Mutating a minibinder against ribonuclease P protein

The target is the protein component of ribonuclease P from Gammaproteobacteria.

Target sequence: MTEHPPRAPQQTESTRARHPRKNCLRSSSDFQNVFAKPVVSADRCFKVLARRNDCGWPRLGMAVSRQVDRKAVGRNRIKRVIRESFRQHFRDRRPALDFVVLPRRDCDTICNRRLAQSLVVHWKRLAGRMAAAARDA

Starting binder: SRFDKFADGAEKDIEKAEKAAKKSGNKDFTKAVASLRKAFEKKKEKKVEKALKRLLKLFGLGLGPDGADLEDMDIEDKLAIVMIMLDIKANQ

This is the structural model for those sequences.
């Protein structure tokens, strides 16, 4: 006899209200863990911080201040580029890293394609550095 | 100067920080944000950075020699991190 779990758990509020974003940093401790001792990759568009996590998949946090773009629509553009780049790059749900993206001032004058190219460089660089550090530990 | 442009644009961030500190109910945050506002009003870059470092320390960040990566971040990045942490603390 194989034992099956019960029918799908009751997901009344989270399922009906909206899809929860398990790929986002949520709590104070999530951000504190990254900020305590991050590995950092930076260029003129972004500074990206990374740290290993215990949840097993990549997660994303960000802050896009008025210093980057004074207009809300501009800040929302930058947030969307970051989220889409992250989603595409980490579709395989590896590695187990938390990322925090801090856009720089130049982002408001740079097109979406170049912003996305910058982010891919950072994702690859940080994943590579963290993989190398794990092997040498 | 780069700092002068940063300081000129900081008023709404400071207002949000003040609201978040008050909402958190933590008097240490409120005092530290008040110091940050005074430093911005005087446009004294070293005082602004010192106030931001105080807030980072209150969040348990950038402490000790091994936390040097946060201490080496520029002042704009420090403010961004402070804004993240205040928002989280205000909504706990």
């Amino acid at each position: 006899m194989t034992e099956h779990p019960p029918r799908a758990p009751q997901q009344t509020e989270s399922t009906r209200a909206r899809h929860p974003r398990k790929n986002c940093l949520r709590s104070s401790s999530d951000f504190q863990n990254v900020f305590a001792k991050p590995v950092v990759s930076a260029d003129r568009c972004f500074k990206v911080l990374a740290r290993r996590n215990d949840c097993g998949w990549p997660r994303l946090g960000m802050a896009v201040s008025r210093q980057v773009d004074r207009k809300a629509v501009g800040r929302n553009r930058i947030k969307r580029v970051i989220r889409e780049s992250f989603r595409q790059h980490f579709r395989d749900r590896r590695p187990a890293l938390d990322f925090v993206v801090l856009p720089r001032r130049d982002c408001d004058t740079i097109c979406n394609r170049r912003l996305a190219q910058s982010l891919v460089v950072h994702w690859k660089r940080l994943a590579g550095r963290m993989a190398a550090a794990a092997r040498d530990a | 100067s780069r700092f002068d442009k940063f300081a000129d644009g900081a008023e709404k961030d400071i207002e949000k920080a003040e609201k978040a500190a008050k909402k958190s109910g933590n008097k240490d945050f409120t005092k530290a944000v008040a110091s940050l506002r005074k430093a911005f009003e005087k446009k004294k870059e070293k005082k602004v950075e010192k106030a931001l470092k105080r807030l980072l320390k209150l969040f348990g960040l950038g402490l000790g020699p091994d936390g040097a990566d946060l201490e080496d971040m520029d002042i704009e990045d420090k403010l961004a991190i402070v804004m993240i942490m205040l928002d989280i603390k205000a909504n706990q």

All structures and changes in binding described here are predicted, not measured.

1. Q: Will A10Q, L61D and Q92N let the starting binder engage the target more strongly? A: No, predicted binding is far weaker. Binder L61 originally rests against target Q32 and F35, while the other two positions only graze the target. The variant cannot be placed reliably. Putting a charged aspartate beside an aromatic ring is a plausible cause, but the three mutations are not tested separately.

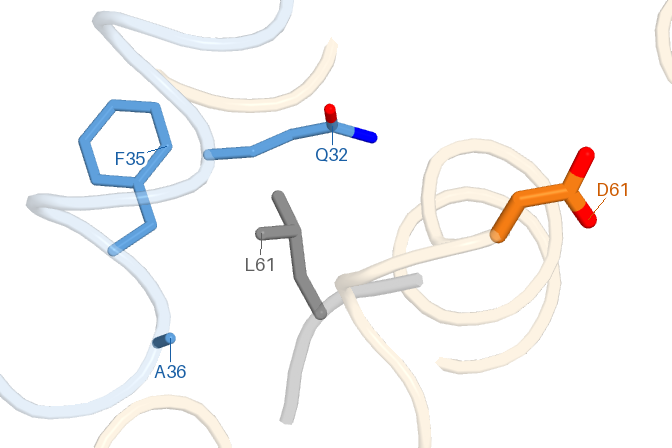
L61D beside target Q32, F35 and A36, with the old side chain gray, the new one orange and target residues blue. In every panel, a dashed line is a polar contact in that particular model; the description keeps to bonds found in a majority of the models.

2. Q: Does the M73A, Q92W variant bind less well than the current lead, still the starting binder? A: Yes, far less well in the prediction, with no dependable bound structure. Binder M73 lies against target K47 and L49, which alanine is probably too short to reach. The bulky tryptophan, at a position near target S28, may also contribute.

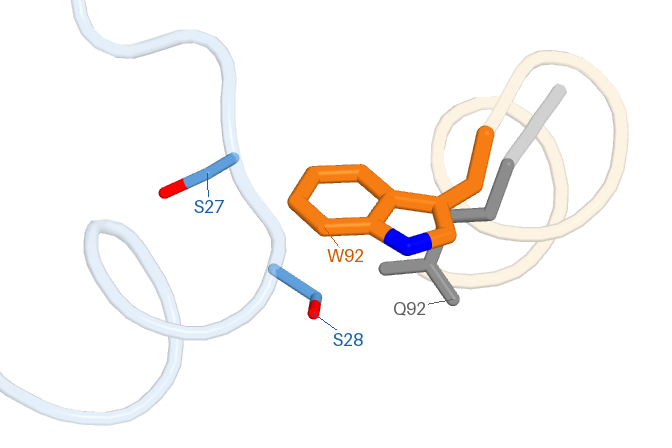
Q92W with target S27 and S28.

3. Q: Is A80F a gain, a loss or neutral for binding? A: A large predicted loss. In the lead, A80 of binder helix 5 just brushes target A63 and L102. With phenylalanine there, no convincing complex forms in the model, which suggests that this spot has no room for a ring. A lightly contacting residue need not mark a cavity to fill.

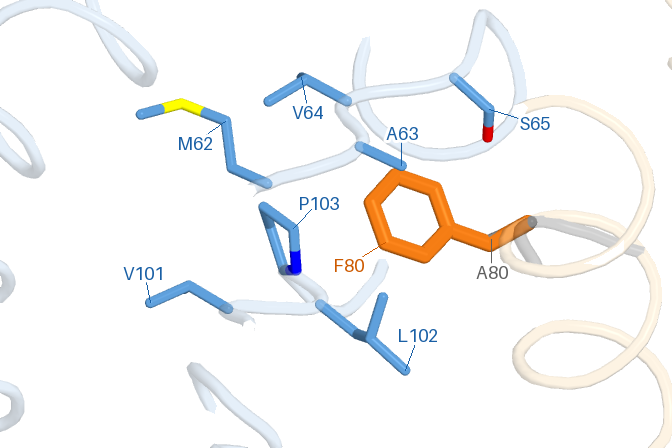
A80F among target residues including M62, A63 and L102.

4. Q: Will F59D, M73Q and E76L strengthen the binder's hold? A: No, the computed hold is far weaker, and the binder's placement is uncertain. In the lead, the F59 backbone hydrogen-bonds to target Q32, M73 meets target K47 and L49, and E76 forms a salt bridge with target R105. Leucine cannot keep that bridge, and the other two mutations make nonpolar side chains polar. Any of these could matter.

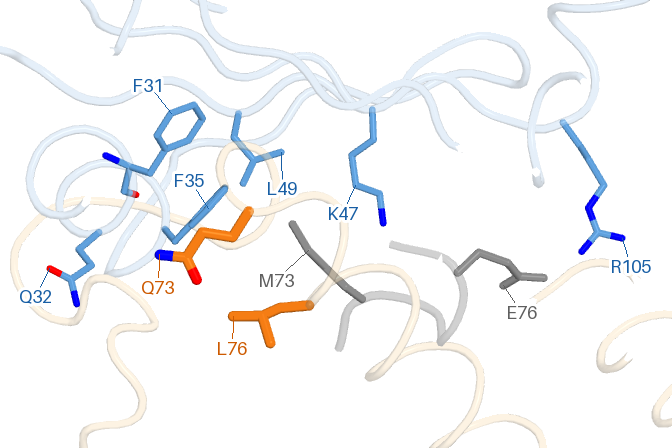
M73Q and E76L with target residues including K47, L49 and R105.

5. Q: Does the I81V variant bind less well than the current lead? A: Yes, it is predicted to bind less well. Valine in helix 5 still touches target F35 and L102, as isoleucine does. However, binder M85 loses contact with target F35, and binder D66 loses its packing and salt bridge with target K37. Removing one carbon may loosen the surrounding fit.

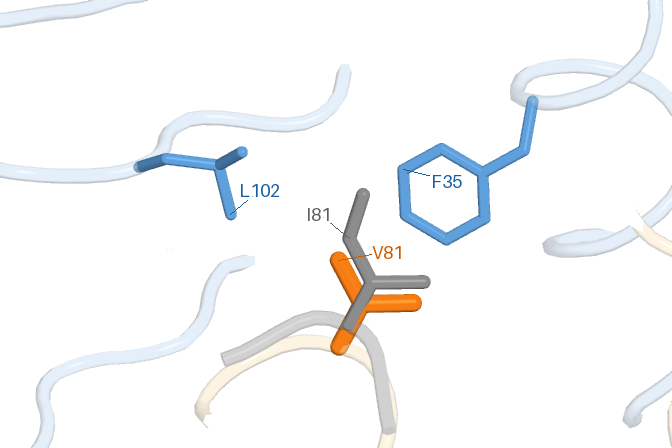
I81V with target F35 and L102.

6. Q: Is L70F with Q92N a gain, a loss or neutral? A: A modelled loss. Phenylalanine in helix 4 keeps leucine's contact with target F35 and adds target A36. At the binder's tail, N92 gives up a faint contact with target S28, and K89 loses its hydrogen bond to that serine. The wider nonpolar contact apparently does not compensate.

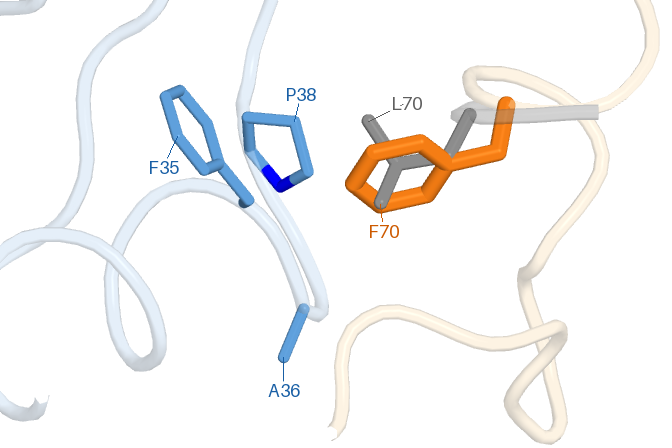
L70F with target F35, A36 and P38.

7. Q: Will R2E, D13H and F59W let the binder engage more strongly? A: No, it is expected to engage far less strongly. In the lead's helix 1, R2 skims target R105 and D13 skims target R66 and Q67. Binder F59 bonds to target Q32 through its backbone, so tryptophan might instead disturb the binder's own packing. Without a trustworthy structure, the cause stays open.

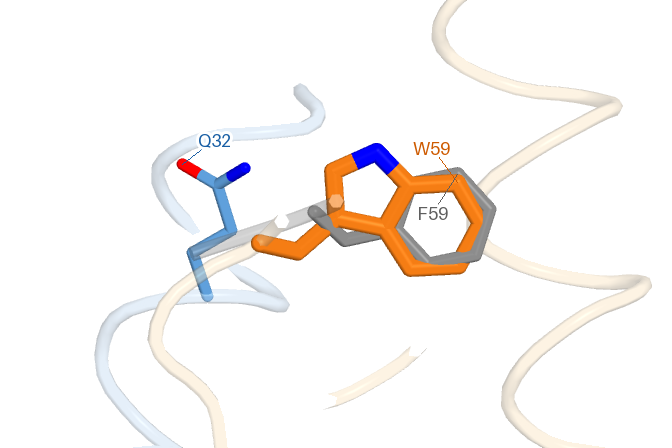
F59W with target Q32.

8. Q: Does the D72K, D77E, Q92D variant bind less well than the current lead? A: No, it is predicted to bind far better, and it becomes the lead. Binder D77 has a salt bridge with target K47 and touches target L102. E77 leaves that leucine and bridges both target K47 and R104, while binder D74 and D66 lose their bridges to target R104 and K37. Binder D13 gains packing against target R66, as does binder M73 against target L102. The binder's K72 makes no lasting contact and its D92 only grazes target S28, so glutamate's longer reach is a reasonable explanation, though no variant isolates it.

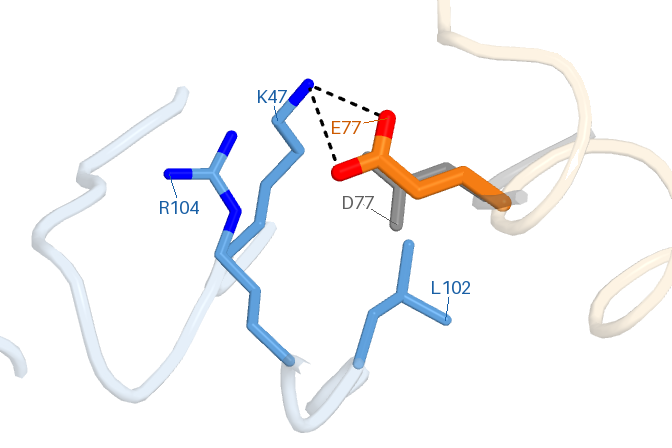
D77E with target K47, L102 and R104.

9. Q: Do F6H, D66Y and M85T amount to a gain, a loss or no change? A: A large computed loss. The binder shifts position. Its H6 keeps the contact with target Q67, adds hydrogen bonds to it and reaches target V68, while its Y66 only skims target K37 and P38. Binder M85 lies against target S28 and F31 in the lead, but threonine merely brushes target F35. The new hydrogen bonds may not make up for that lost packing.

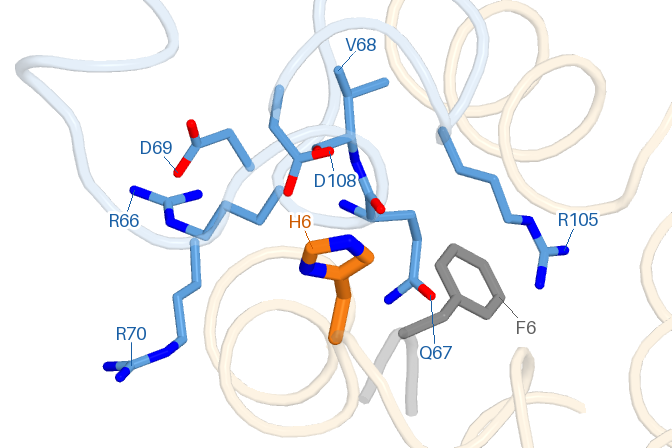
F6H with target residues including R66, Q67 and V68.

10. Q: Will D66E, E77R and D92L tighten binding? A: No, modelled binding is far weaker, with no reliable placement. In the lead, D66 and D92 have little or no target contact, whereas E77 pairs with target K47 and R104. Arginine would face two positive side chains there, so repulsion is a likely contributor.

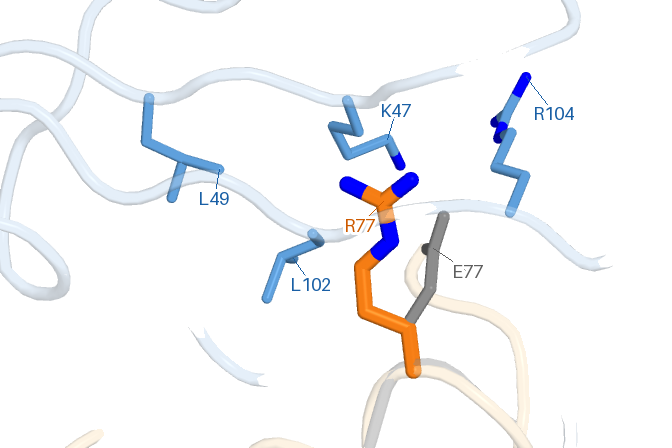
E77R with target K47, L49, L102 and R104.

11. Q: Does the D13E variant bind less well than the current lead? A: Yes, less well by prediction. Glutamate in helix 1 still lies against target R66 and adds hydrogen bonds to its backbone and to target Q67. Binder M85 gains contact with target Q32 and F35, while binder K89 leaves target S28. These mostly added contacts do not explain the decline.

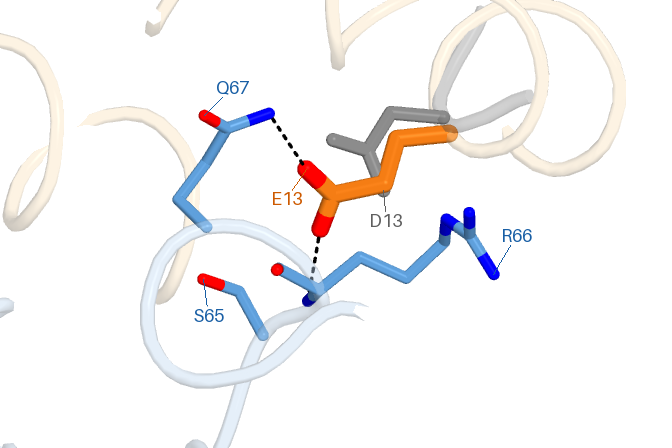
D13E with target S65, R66 and Q67.

12. Q: Is F6M a gain, a loss or neutral? A: A predicted gain, and the mutation is carried forward. Methionine in helix 1 rests against target Q67, as phenylalanine does, and binder D13 now hydrogen-bonds to that glutamine. A flexible side chain may accommodate this polar neighbor better than a rigid ring.

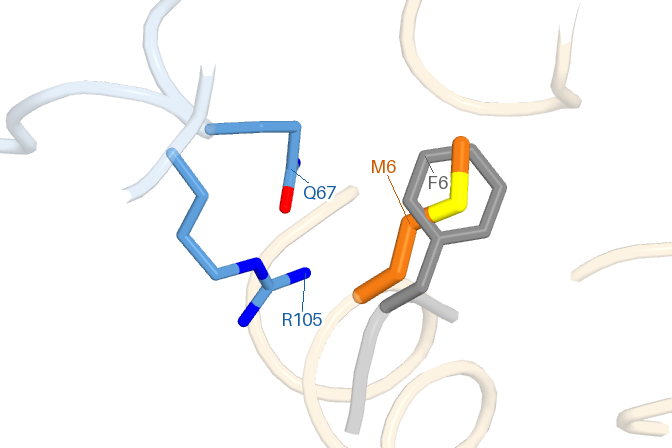
F6M with target Q67 and R105.

13. Q: Will L63E, I81V and D92M let the binder engage more strongly? A: No, far less strongly in the model. Binder D92 hydrogen-bonds to target S28 in the current lead, and methionine loses that bond. Binder V81 still meets target F35 and L102, but this mutation is already unfavorable alone. Binder M73 also loses target L49. Position 63 has no stable target contact either way, so any effect of glutamate is probably indirect.

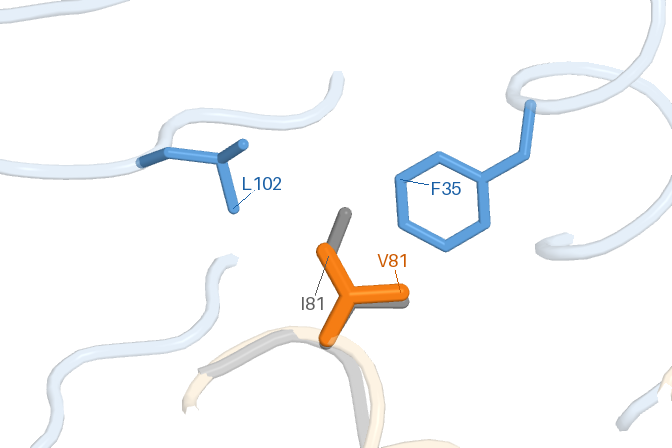
I81V beside target F35 and L102.

14. Q: Does the D66W, D92W variant bind less well than the current lead? A: Yes, its expected binding is weaker. Binder W66 turns a glancing loop contact into packing against target A36, but binder W92 loses the hydrogen bond to target S28. Binder D13 also loses its bond to target Q67, and binder I81 leaves target L102. Together these losses may outweigh the added contact.

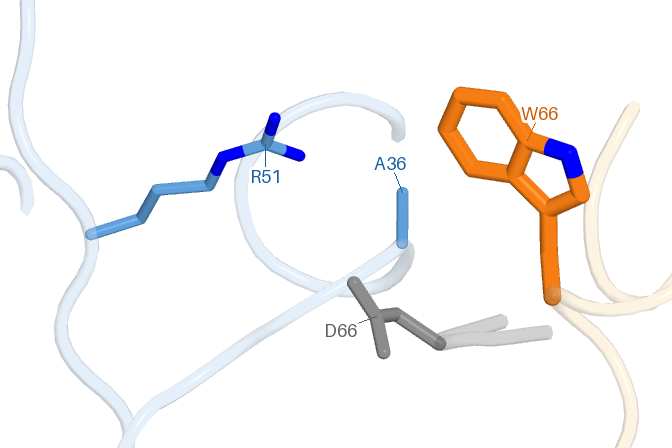
D66W with target A36 and R51.

15. Q: Is G62P with D69A a gain, a loss or neutral? A: A computed gain, and both mutations join the lead. Neither original residue contacts the target consistently. Now P62 in a binder loop sits against target A36, A69 in helix 4 meets target P38, and binder M85 gains target F35. Compact nonpolar side chains seem to suit this patch, and proline may steady the loop, but their separate contributions are unknown.

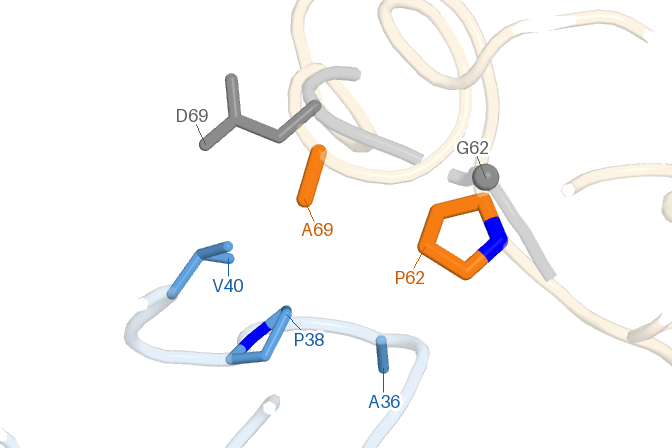
D69A and G62P with target A36, P38 and V40.

16. Q: Will M85Y strengthen the binder's hold? A: No, the predicted hold is weaker. Methionine in helix 5 lies across target S28, Q32 and F35. Tyrosine contacts target S28, F31 and F35 and hydrogen-bonds to the target backbone at S28 and Q32. Meanwhile, the backbone bond to target Q32 passes from binder F59 to G60, and binder K89 leaves target S28. The ring may fit only at its neighbors' expense.

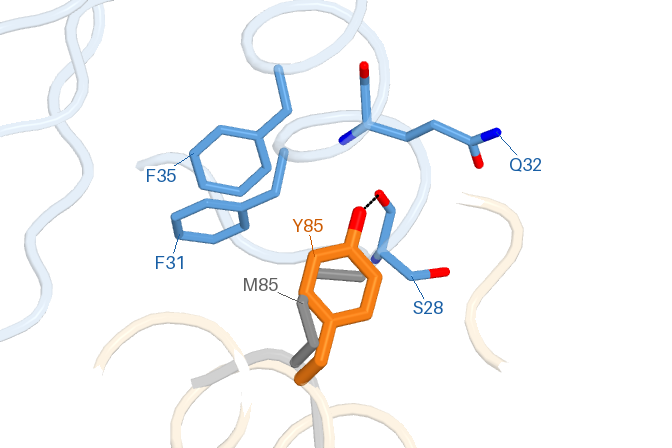
M85Y with target S28, F31, Q32 and F35.

17. Q: Does the K5R, G9N variant bind less well than the current lead? A: No, it is predicted to bind about as well, and the lead is unchanged. Where glycine in helix 1 hardly makes contact, N9 hydrogen-bonds to target Q67 and R70. However, binder R5 loses the backbone bond to target R70 and sits near the like charge of target R105. The effects may cancel.

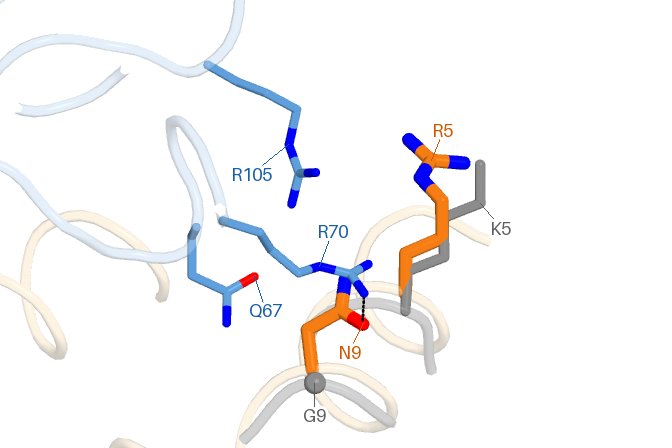
G9N and K5R with target Q67, R70 and R105.

The best design is variant 15, which carries F6M, G62P, D69A, D72K, D77E and Q92D. It is predicted to bind far better than the starting binder, and its interface is modelled with confidence.

Final binder: SRFDKMADGAEKDIEKAEKAAKKSGNKDFTKAVASLRKAFEKKKEKKVEKALKRLLKLFGLPLGPDGAALEKMDIEEKLAIVMIMLDIKAND

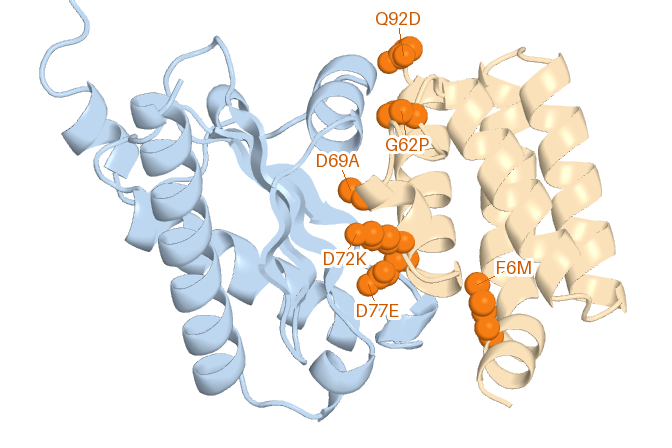
The whole final complex, with the target pale blue, the binder pale orange and side chains that differ from the start as orange spheres.

The predictions favor a nonpolar core in which binder I81, I84, M85 and I88 cover the target surface around F31, F35, A63 and L102. Binder L61 and L70 add to the packing at target F35, and binder M73 covers target L49 and L102. Size matters: single mutations favor alanine over phenylalanine at 80, isoleucine over valine at 81 and methionine over tyrosine at 85. Binder P62 and A69, favored as a pair, extend the packing to target A36 and P38.

Around this core, the predictions favor designs with acidic partners for the target's basic and polar residues: binder E76 for target R105, binder E77 for target K47 and binder D92 for target S28. Near target R66 and Q67, they prefer methionine at binder position 6 and aspartate at 13. Combined mutations suggest avoiding a positive charge at 77 and short or polar replacements in the core. Extra hydrogen bonds or bulkier side chains do not by themselves ensure better predicted binding.